# Substitutions in a nanobody designed against a Prevotellaceae pyrophosphokinase

The target is 2-amino-4-hydroxy-6-hydroxymethyldihydropteridine pyrophosphokinase from Prevotellaceae: MHKIILSVGTNFNCEQNAKLVKEKLTEEINEIRFSENLLTEPIGEIKSNGKFLNFLVYGSTEKGVEQLVSILKQIETQCGNTKFLRDEGKIAMDIDLLKYDNQRFHESDWTRDYIVKLMKHFDK

The starting nanobody, numbered sequentially rather than by an antibody scheme: QLQLVESGGGLVQAGGSMRLSCAASGSIADARWGWHRQAPGKQRELVAAIVIERGQYDDSVKGRFTISRDNTKNTVYLQMNSLKVEDTAVYYCAWTTLTDDTRVYWGQGTQVTVSS

Computed backbone of the complex, before any changes:
């Protein structure tokens, strides 16, 4: 079992998409835990869209990094990620692997305010 | 080459209903569909999208419009209820695959006019 941390974000149909992604992730991740949801202003706003809903996911997996990332991409697609949405600044679902055991990913994201805030509360 | 043909547009009174159809020229069971609209003087914008069987909607149409698909006919629908004058636009269907969404296919558009 490998310990993992994911970040999740959406700015389109947020309530519906957050509910769906939590269901999908629960099917794939053992001992899953979710942080509280946080509304944030979009970073590098491209088109005028609502705020982002963000949260973190903690749990464990038997899968390797490549297999896990492939599954996360499939879940993004199931939540409705498409080019014609992205072209309008709409993110139906964005799931990033931040940590896999002691290995960090997306290092620049770890200093973002919402990540720091959610990590602090999430880990007690 | 994949072709998309919209139908079902026309004139309707405010408060009325209309159903748009978009048929594809081939099997597209794993596709992602969208309905977009362009009102006079405005940019084309998303109205509704469906991936697999799950519909997503712009807030301006949520609760009034329903996107659905019939895989046996390679067709996507937009059921539009409680129509408002502000829904007047050319409606376009859009399509891309689940596995490669670097290319978007567009239909020719169908005019919807809502009179008061």
């Amino acid at each position: 079992m490998h310990k993992i941390i994911l970040s999740v974000g959406t700015n389109f149909n947020c309530e519906q998409n957050a509910k769906l992604v939590k269901e999908k992730l629960t099917e794939e991740i053992n001992e899953i835990r979710f942080s509280e949801n946080l509304l944030t202003e979009p970073i590098g706003e491209i088109k005028s869209n609502g705020k982002f809903l963000n949260f973190l996911v903690y749990g464990s997996t038997e899968k390797g990094v490549e297999q896990l990332v492939s599954i996360l991409k499939q879940i993004e697609t199931q939540c409705g990620n498409t080019k014609f949405l992205r072209d309008e600044g709409k993110i139906a679902m964005d799931i990033d692997l931040l940590k896999y055991d002691n290995q960090r990913f997306h290092e620049s994201d770890w200093t973002r305010d919402y990540i720091v805030k959610l990590m602090k509360h999430f880990d007690k | 080459q994949l072709q998309l043909v919209e139908s079902g547009g026309g004139l309707v009174q405010a408060g009325g209903s209309m159903r748009l159809s978009c048929a594809a020229s081939g099997s597209i069971a794993d596709a992602r569909w969208g309905w977009h609209r362009q009102a006079p003087g405005k940019q084309r914008e998303l109205v509704a999208a469906i991936v697999i069987e799950r519909g997503q909607y712009d807030d301006s149409v949520k609760g009034r419009f329903t996107i659905s698909r019939d895989n046996t006919k390679n067709t996507v629908y937009l059921q539009m209820n409680s129509l408002k004058v502000e829904d007047t636009a050319v409606y376009y269907c859009a399509w891309t695959t689940l596995t490669d969404d670097t290319r978007v296919y567009w239909g020719q558009g169908t005019q919807v006019t809502v009179s008061s």

All structures and binding effects described here come from computation, with none measured experimentally.

1. R32T+T97D outperforms the starting nanobody in silico and becomes the baseline, the design that subsequent trials modify. In CDR1, T32 gives up arginine's hydrogen bond to the target's N81 backbone, keeps T82 and reaches F84, while binder V51 and I52 gain packing. D97, like the threonine before it, makes no lasting contact, so the shorter residue at 32 is the likelier cause.

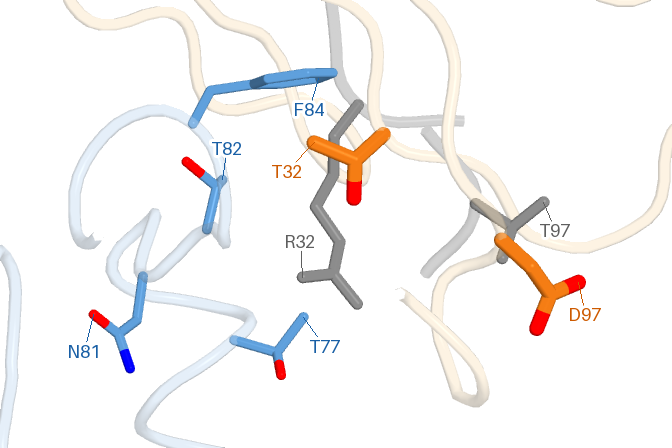
R32T+T97D near target T77, N81, T82 and F84, with old side chains gray, new ones orange and target residues blue. Each close-up shows one of several predicted models, with close polar atoms joined by dashes; the discussion ignores those that don't recur across predictions.

2. A94V+T96S scores below the baseline. Both CDR3 positions lie against target F84 before and after, but CDR2 loses packing on target T77, C79 and T82. Reshaping the surface around the phenyl ring may shift how the nanobody sits.

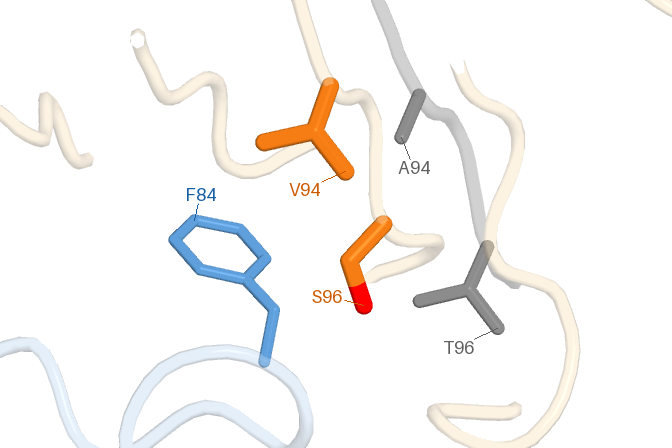
A94V+T96S beside target F84.

3. V51Q+D101W is predicted to be very harmful, and no reliable pose emerges. In the baseline, V51 rests on target T77, G80 and T82, and D101 forms a salt bridge with target R86. Glutamine is longer and more polar than valine, and tryptophan has no charge, so either could be responsible.

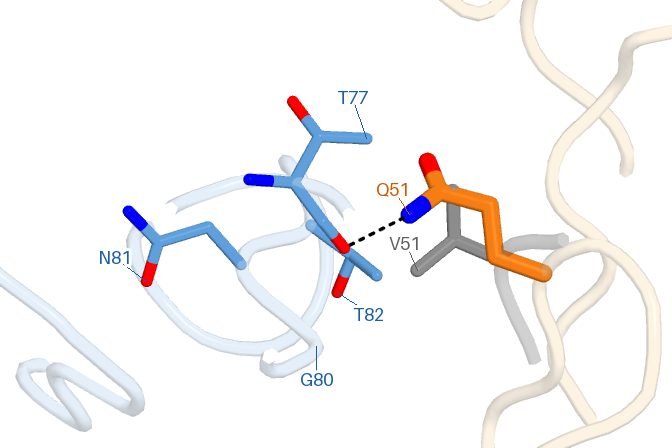
V51Q with target T77, G80, N81 and T82.

4. T96A+T102D is predicted to be harmless, but brings no gain and is not kept. A96 still meets target F84 and adds K83, while binder V104 slips off F84. Position 102 stays clear of the target. The threonine hydroxyl at 96 appears dispensable.

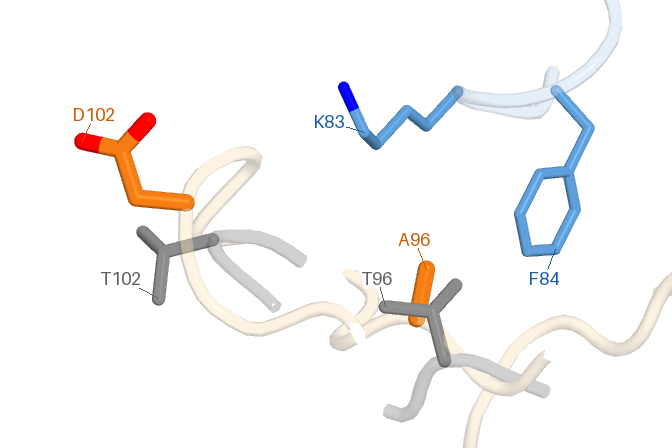
T96A+T102D with target K83 and F84.

5. T96D+D101T underperforms badly in silico, leaving the complex uncertain. The pair puts a carboxylate where T96 touched target F84 and removes the one that paired with target R86. Burying charge against a phenyl ring is generally costly, which may compound the loss of the salt bridge.

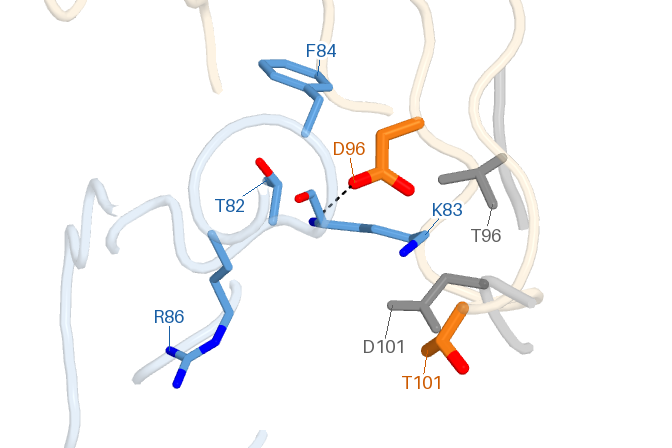
T96D+D101T near target T82, K83, F84 and R86.

6. With T96V+D101T, the nanobody scores below the baseline. V96 keeps the contact with target F84; T101 touches target T77 and makes a main-chain hydrogen bond with K83, but the R86 salt bridge is gone. The setback is milder than in trial 5, which differs only at 96, so valine suits that position better than aspartate.

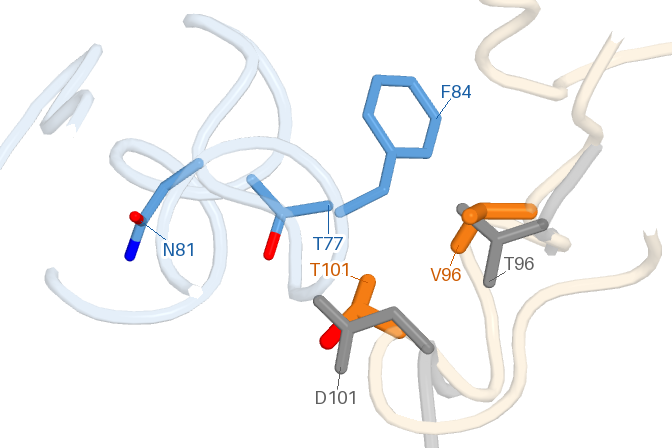
T96V+D101T near target T77, N81 and F84, with the old binder overlaid on the new pose.

7. R54T+D101L is predicted to be harmful. T54 stays on target L20 and trades the hydrogen bond to N17 for one to the Q78 backbone. L101 only grazes target K83 and cannot pair with R86. The uncompensated loss at 101 looks the more probable cause.

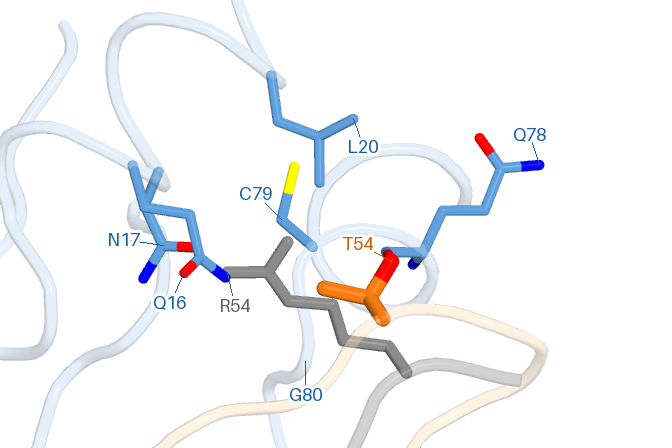
R54T among target Q16, N17, L20, Q78, C79 and G80.

8. T32E+Q56L underperforms in silico. E32 gains hydrogen bonds to target T82 and the K83 and F84 backbone. L56 still lies against target F12 and L85 but loses glutamine's bonds to N13 and the C79 backbone. The amide may matter more than the new bonds, or the glutamate may pay for shedding water.

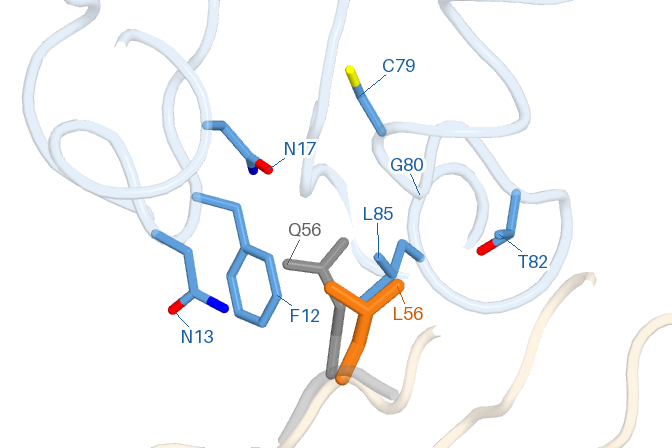
Q56L with target F12, N13, C79, G80 and L85.

9. T96F+D101E scores far below the baseline, with no dependable model of the complex. Glutamate retains the charge that paired with target R86, though on a longer arm. Phenylalanine may simply crowd target F84 where threonine fitted, but the two effects cannot be separated.

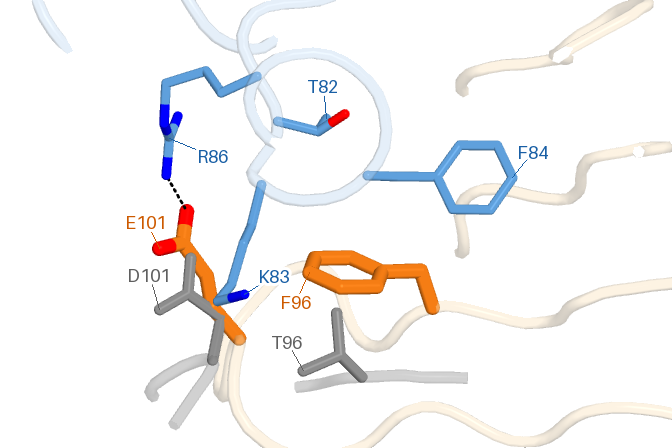
T96F+D101E near target T82, K83, F84 and R86.

10. R54G+V104I scores level with the baseline and is not carried forward. I104 covers target K83 and F84 as valine did. G54 loses all of arginine's contacts, but its neighbors may compensate: binder E53 pairs with target K24, and the G55 and Y57 backbones bond to target Q16 and N13. R54 therefore seems replaceable.

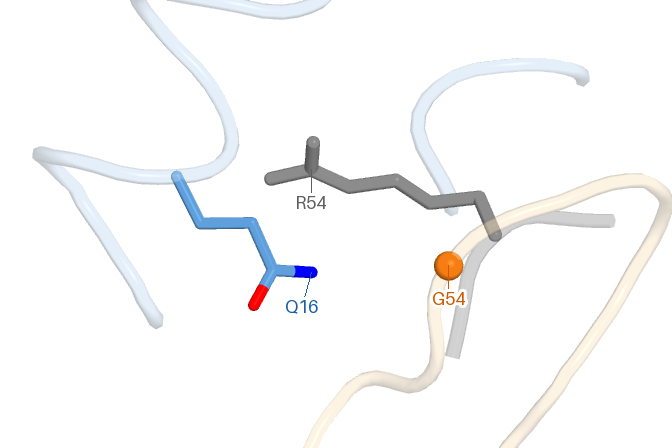
R54G near target Q16, with the old binder superposed on the new pose.

11. G55A+L98T is predicted to be helpful, and both substitutions join the baseline. Position 55 has no persistent target contact either way, and 98 only brushes target T77 before and after. The contacts do not explain the gain.

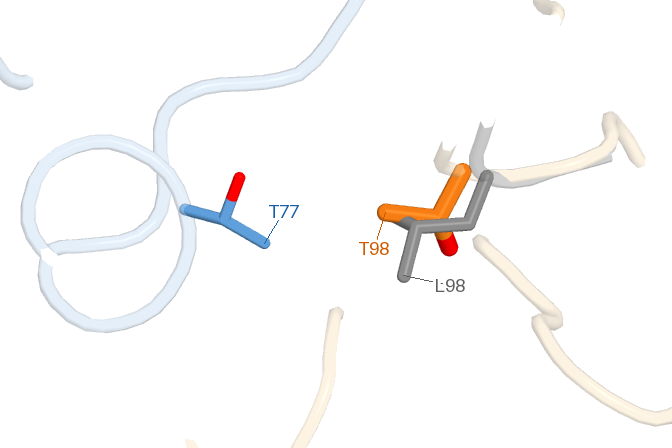
L98T beside target T77.

12. I52E+Q56L scores below this new baseline. E52 keeps isoleucine's contact with target T77 but lets go of Q78. L56 loses the hydrogen bond to target N13 and the packing on L85. As in trial 8, the result suggests a need for the amide at 56, without isolating it.

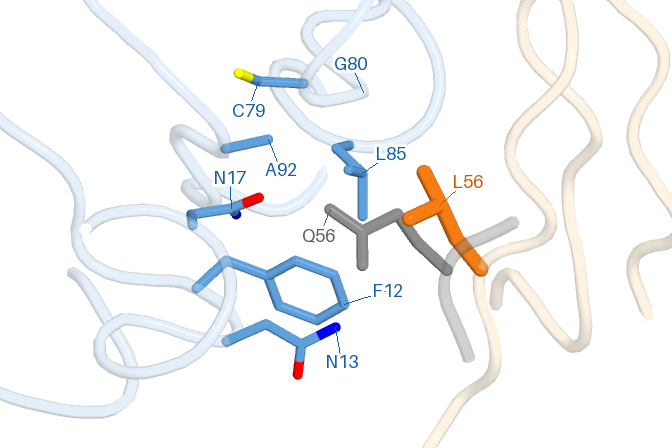
Q56L among target F12, N13, N17, G80 and L85.

13. In silico, I52Y+A94Y underperforms by a wide margin and cannot be placed on the target with confidence. I52 had lain against target T77 and Q78, and A94 against F84. A tyrosine ring in place of that alanine's methyl plausibly takes up the room F84 needs.

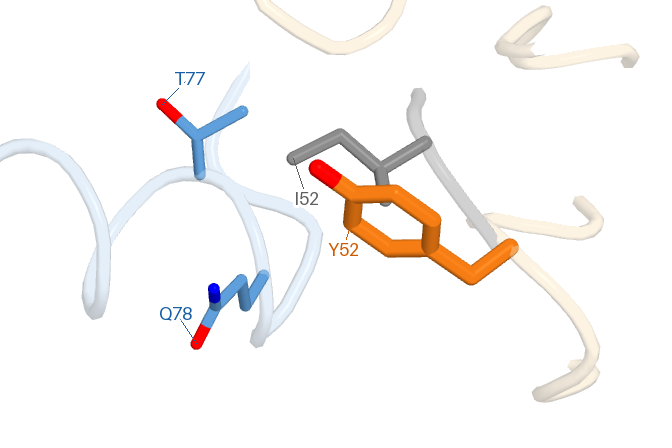
I52Y beside target T77 and Q78.

14. A94Y+D101R is predicted to be severely harmful, again without a credible pose. Besides the possible crowding of target F84, the charge at binder position 101 is reversed. An arginine there would be expected to repel target K83 and R86, the aspartate's former partners.

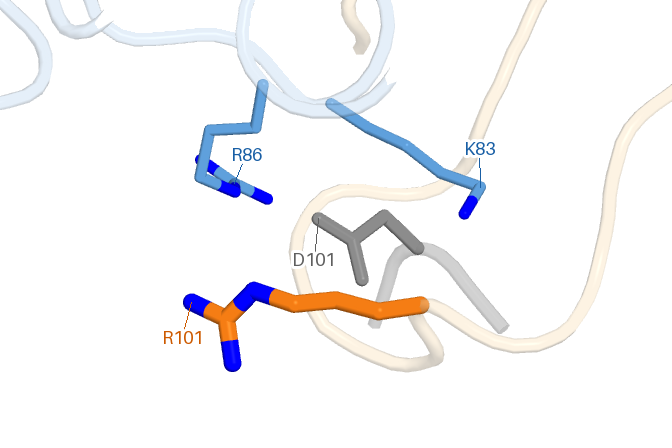
D101R near target K83 and R86, with the variant placed on the earlier design's pose.

15. A94I+D101Q underperforms the baseline in silico. I94 still touches target F84, and Q101 hydrogen-bonds to target T82 and the K83 backbone. The bridge to target R86 disappears, however, as does binder L46's backbone bond to target E88. Neutral hydrogen bonds may be a poor exchange for the ion pair, though bulk at 94 could contribute.

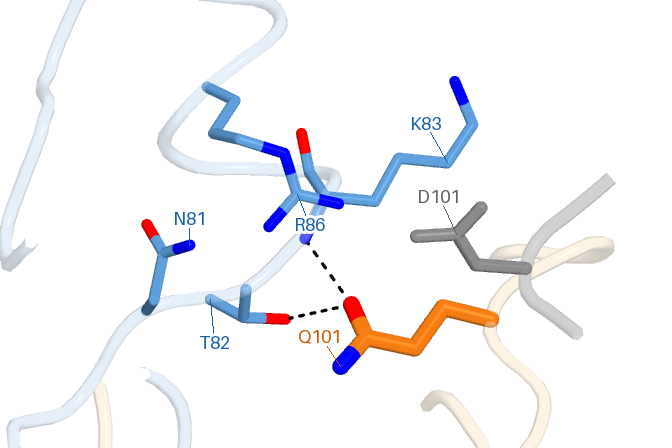
D101Q with target N81, T82, K83 and R86.

16. With R54Q+D101G, the design scores far below the baseline. Q54 holds only target L20, losing the bonds to N17 and the C79 backbone, and G101 merely skims target T82 and K83. Binder V51 and I52 also lose packing. Since trial 10 tolerated losing R54, suspicion falls mainly on removing the aspartate.

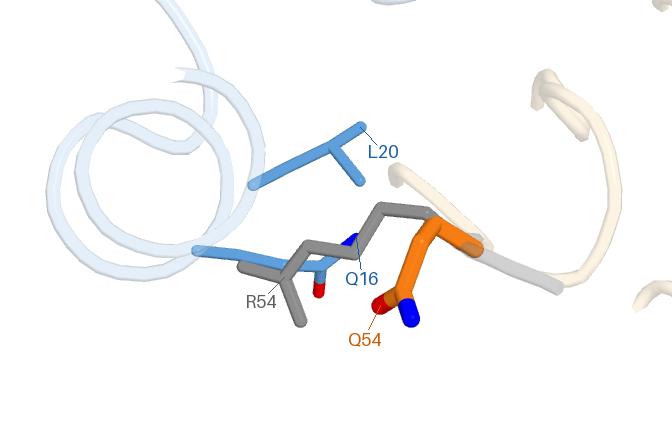
R54Q near target Q16 and L20, with the old binder overlaid on the new pose.

17. T32E+D101G underperforms heavily in silico. E32 keeps the packing on target T82 and F84 and adds a bond to the K83 backbone, whereas G101 abandons target R86 and hardly reaches K83. The visible losses are all at 101, although glutamate at 32 may carry its own cost.

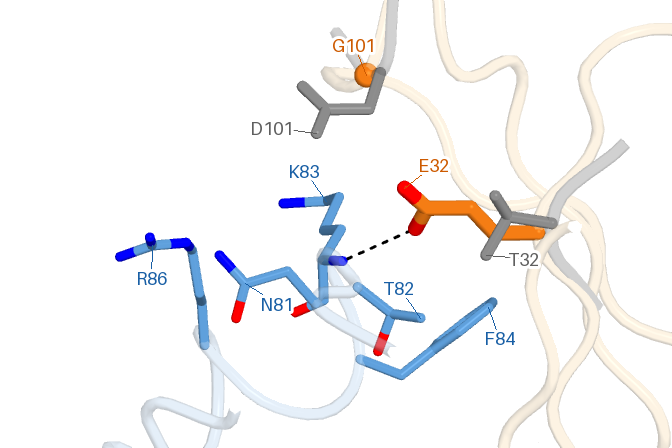
T32E+D101G with target N81, T82, K83, F84 and R86.

18. Q56I+D101P is predicted to be strongly harmful, and the binding mode is unresolved. Isoleucine cannot reproduce glutamine's hydrogen bond to target N13, nor proline the salt bridge to target R86. Proline may also distort the CDR3 backbone.

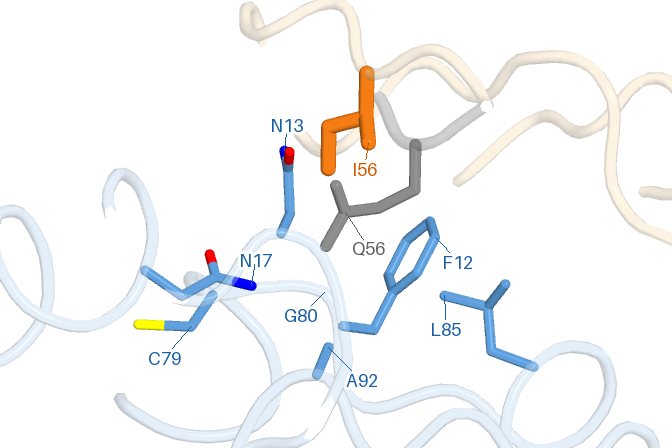
Q56I among target F12, N13, N17, C79 and L85.

19. A49M+R54N scores above the baseline and is kept. Where A49 touched only target F84, methionine spreads across G80, T82, F84 and L85. N54 exchanges arginine's contacts for a hydrogen bond to the target's Q78 backbone, and binder Y57 and D101 gain hydrogen bonds, while T32, V51 and I52 shed some packing. A flexible nonpolar chain filling spare space is an attractive explanation, but neither substitution is tested alone.

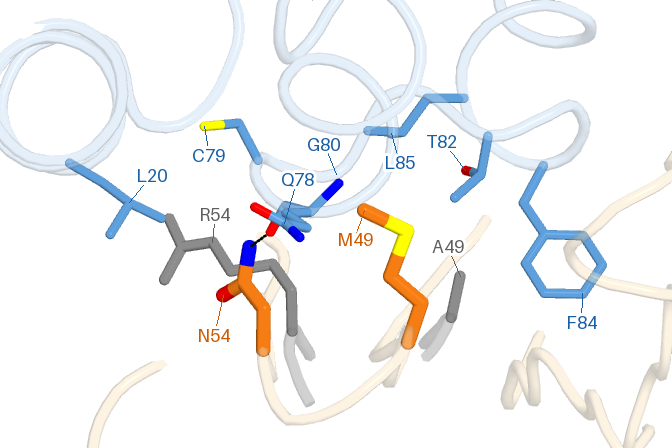
A49M+R54N with target L20, Q78, C79, G80, T82, F84 and L85.

The best design carries R32T+A49M+R54N+G55A+T97D+L98T and far outperforms the start in silico, with a moderately confident predicted interface. Its sequence is: QLQLVESGGGLVQAGGSMRLSCAASGSIADATWGWHRQAPGKQRELVAMIVIENAQYDDSVKGRFTISRDNTKNTVYLQMNSLKVEDTAVYYCAWTDTTDDTRVYWGQGTQVTVSS

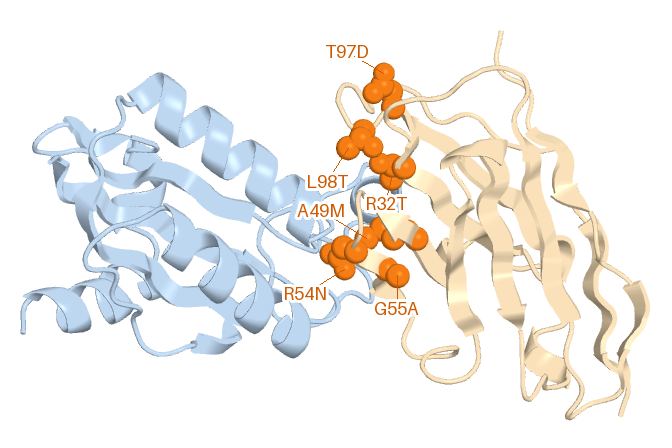
The final complex, with the target pale blue, the binder pale orange and side chains that differ from the start as orange spheres.

The predictions favor a binder that encloses target F84 without crowding it, using T32, H36, L46, M49, A94, T96 and V104. Small residues suit 94 (alanine) and 96 (threonine or alanine), whereas 49 has room for methionine. Beside this cluster, nonpolar V51 and I52 cover target T77, Q78 and T82.

Among polar contacts, the predictions favor aspartate at binder 101, paired with target R86, and glutamine at 56, which in the final model bonds to target N17 and the C79 backbone. Every variant replacing either scores lower, though always alongside a second substitution. Position 54 does not appear to need arginine. With the same caution about paired substitutions, the changes to avoid are aromatic rings at 94 or 96, aspartate at 96, aliphatic residues at 56, and removal or reversal of the charge at 101.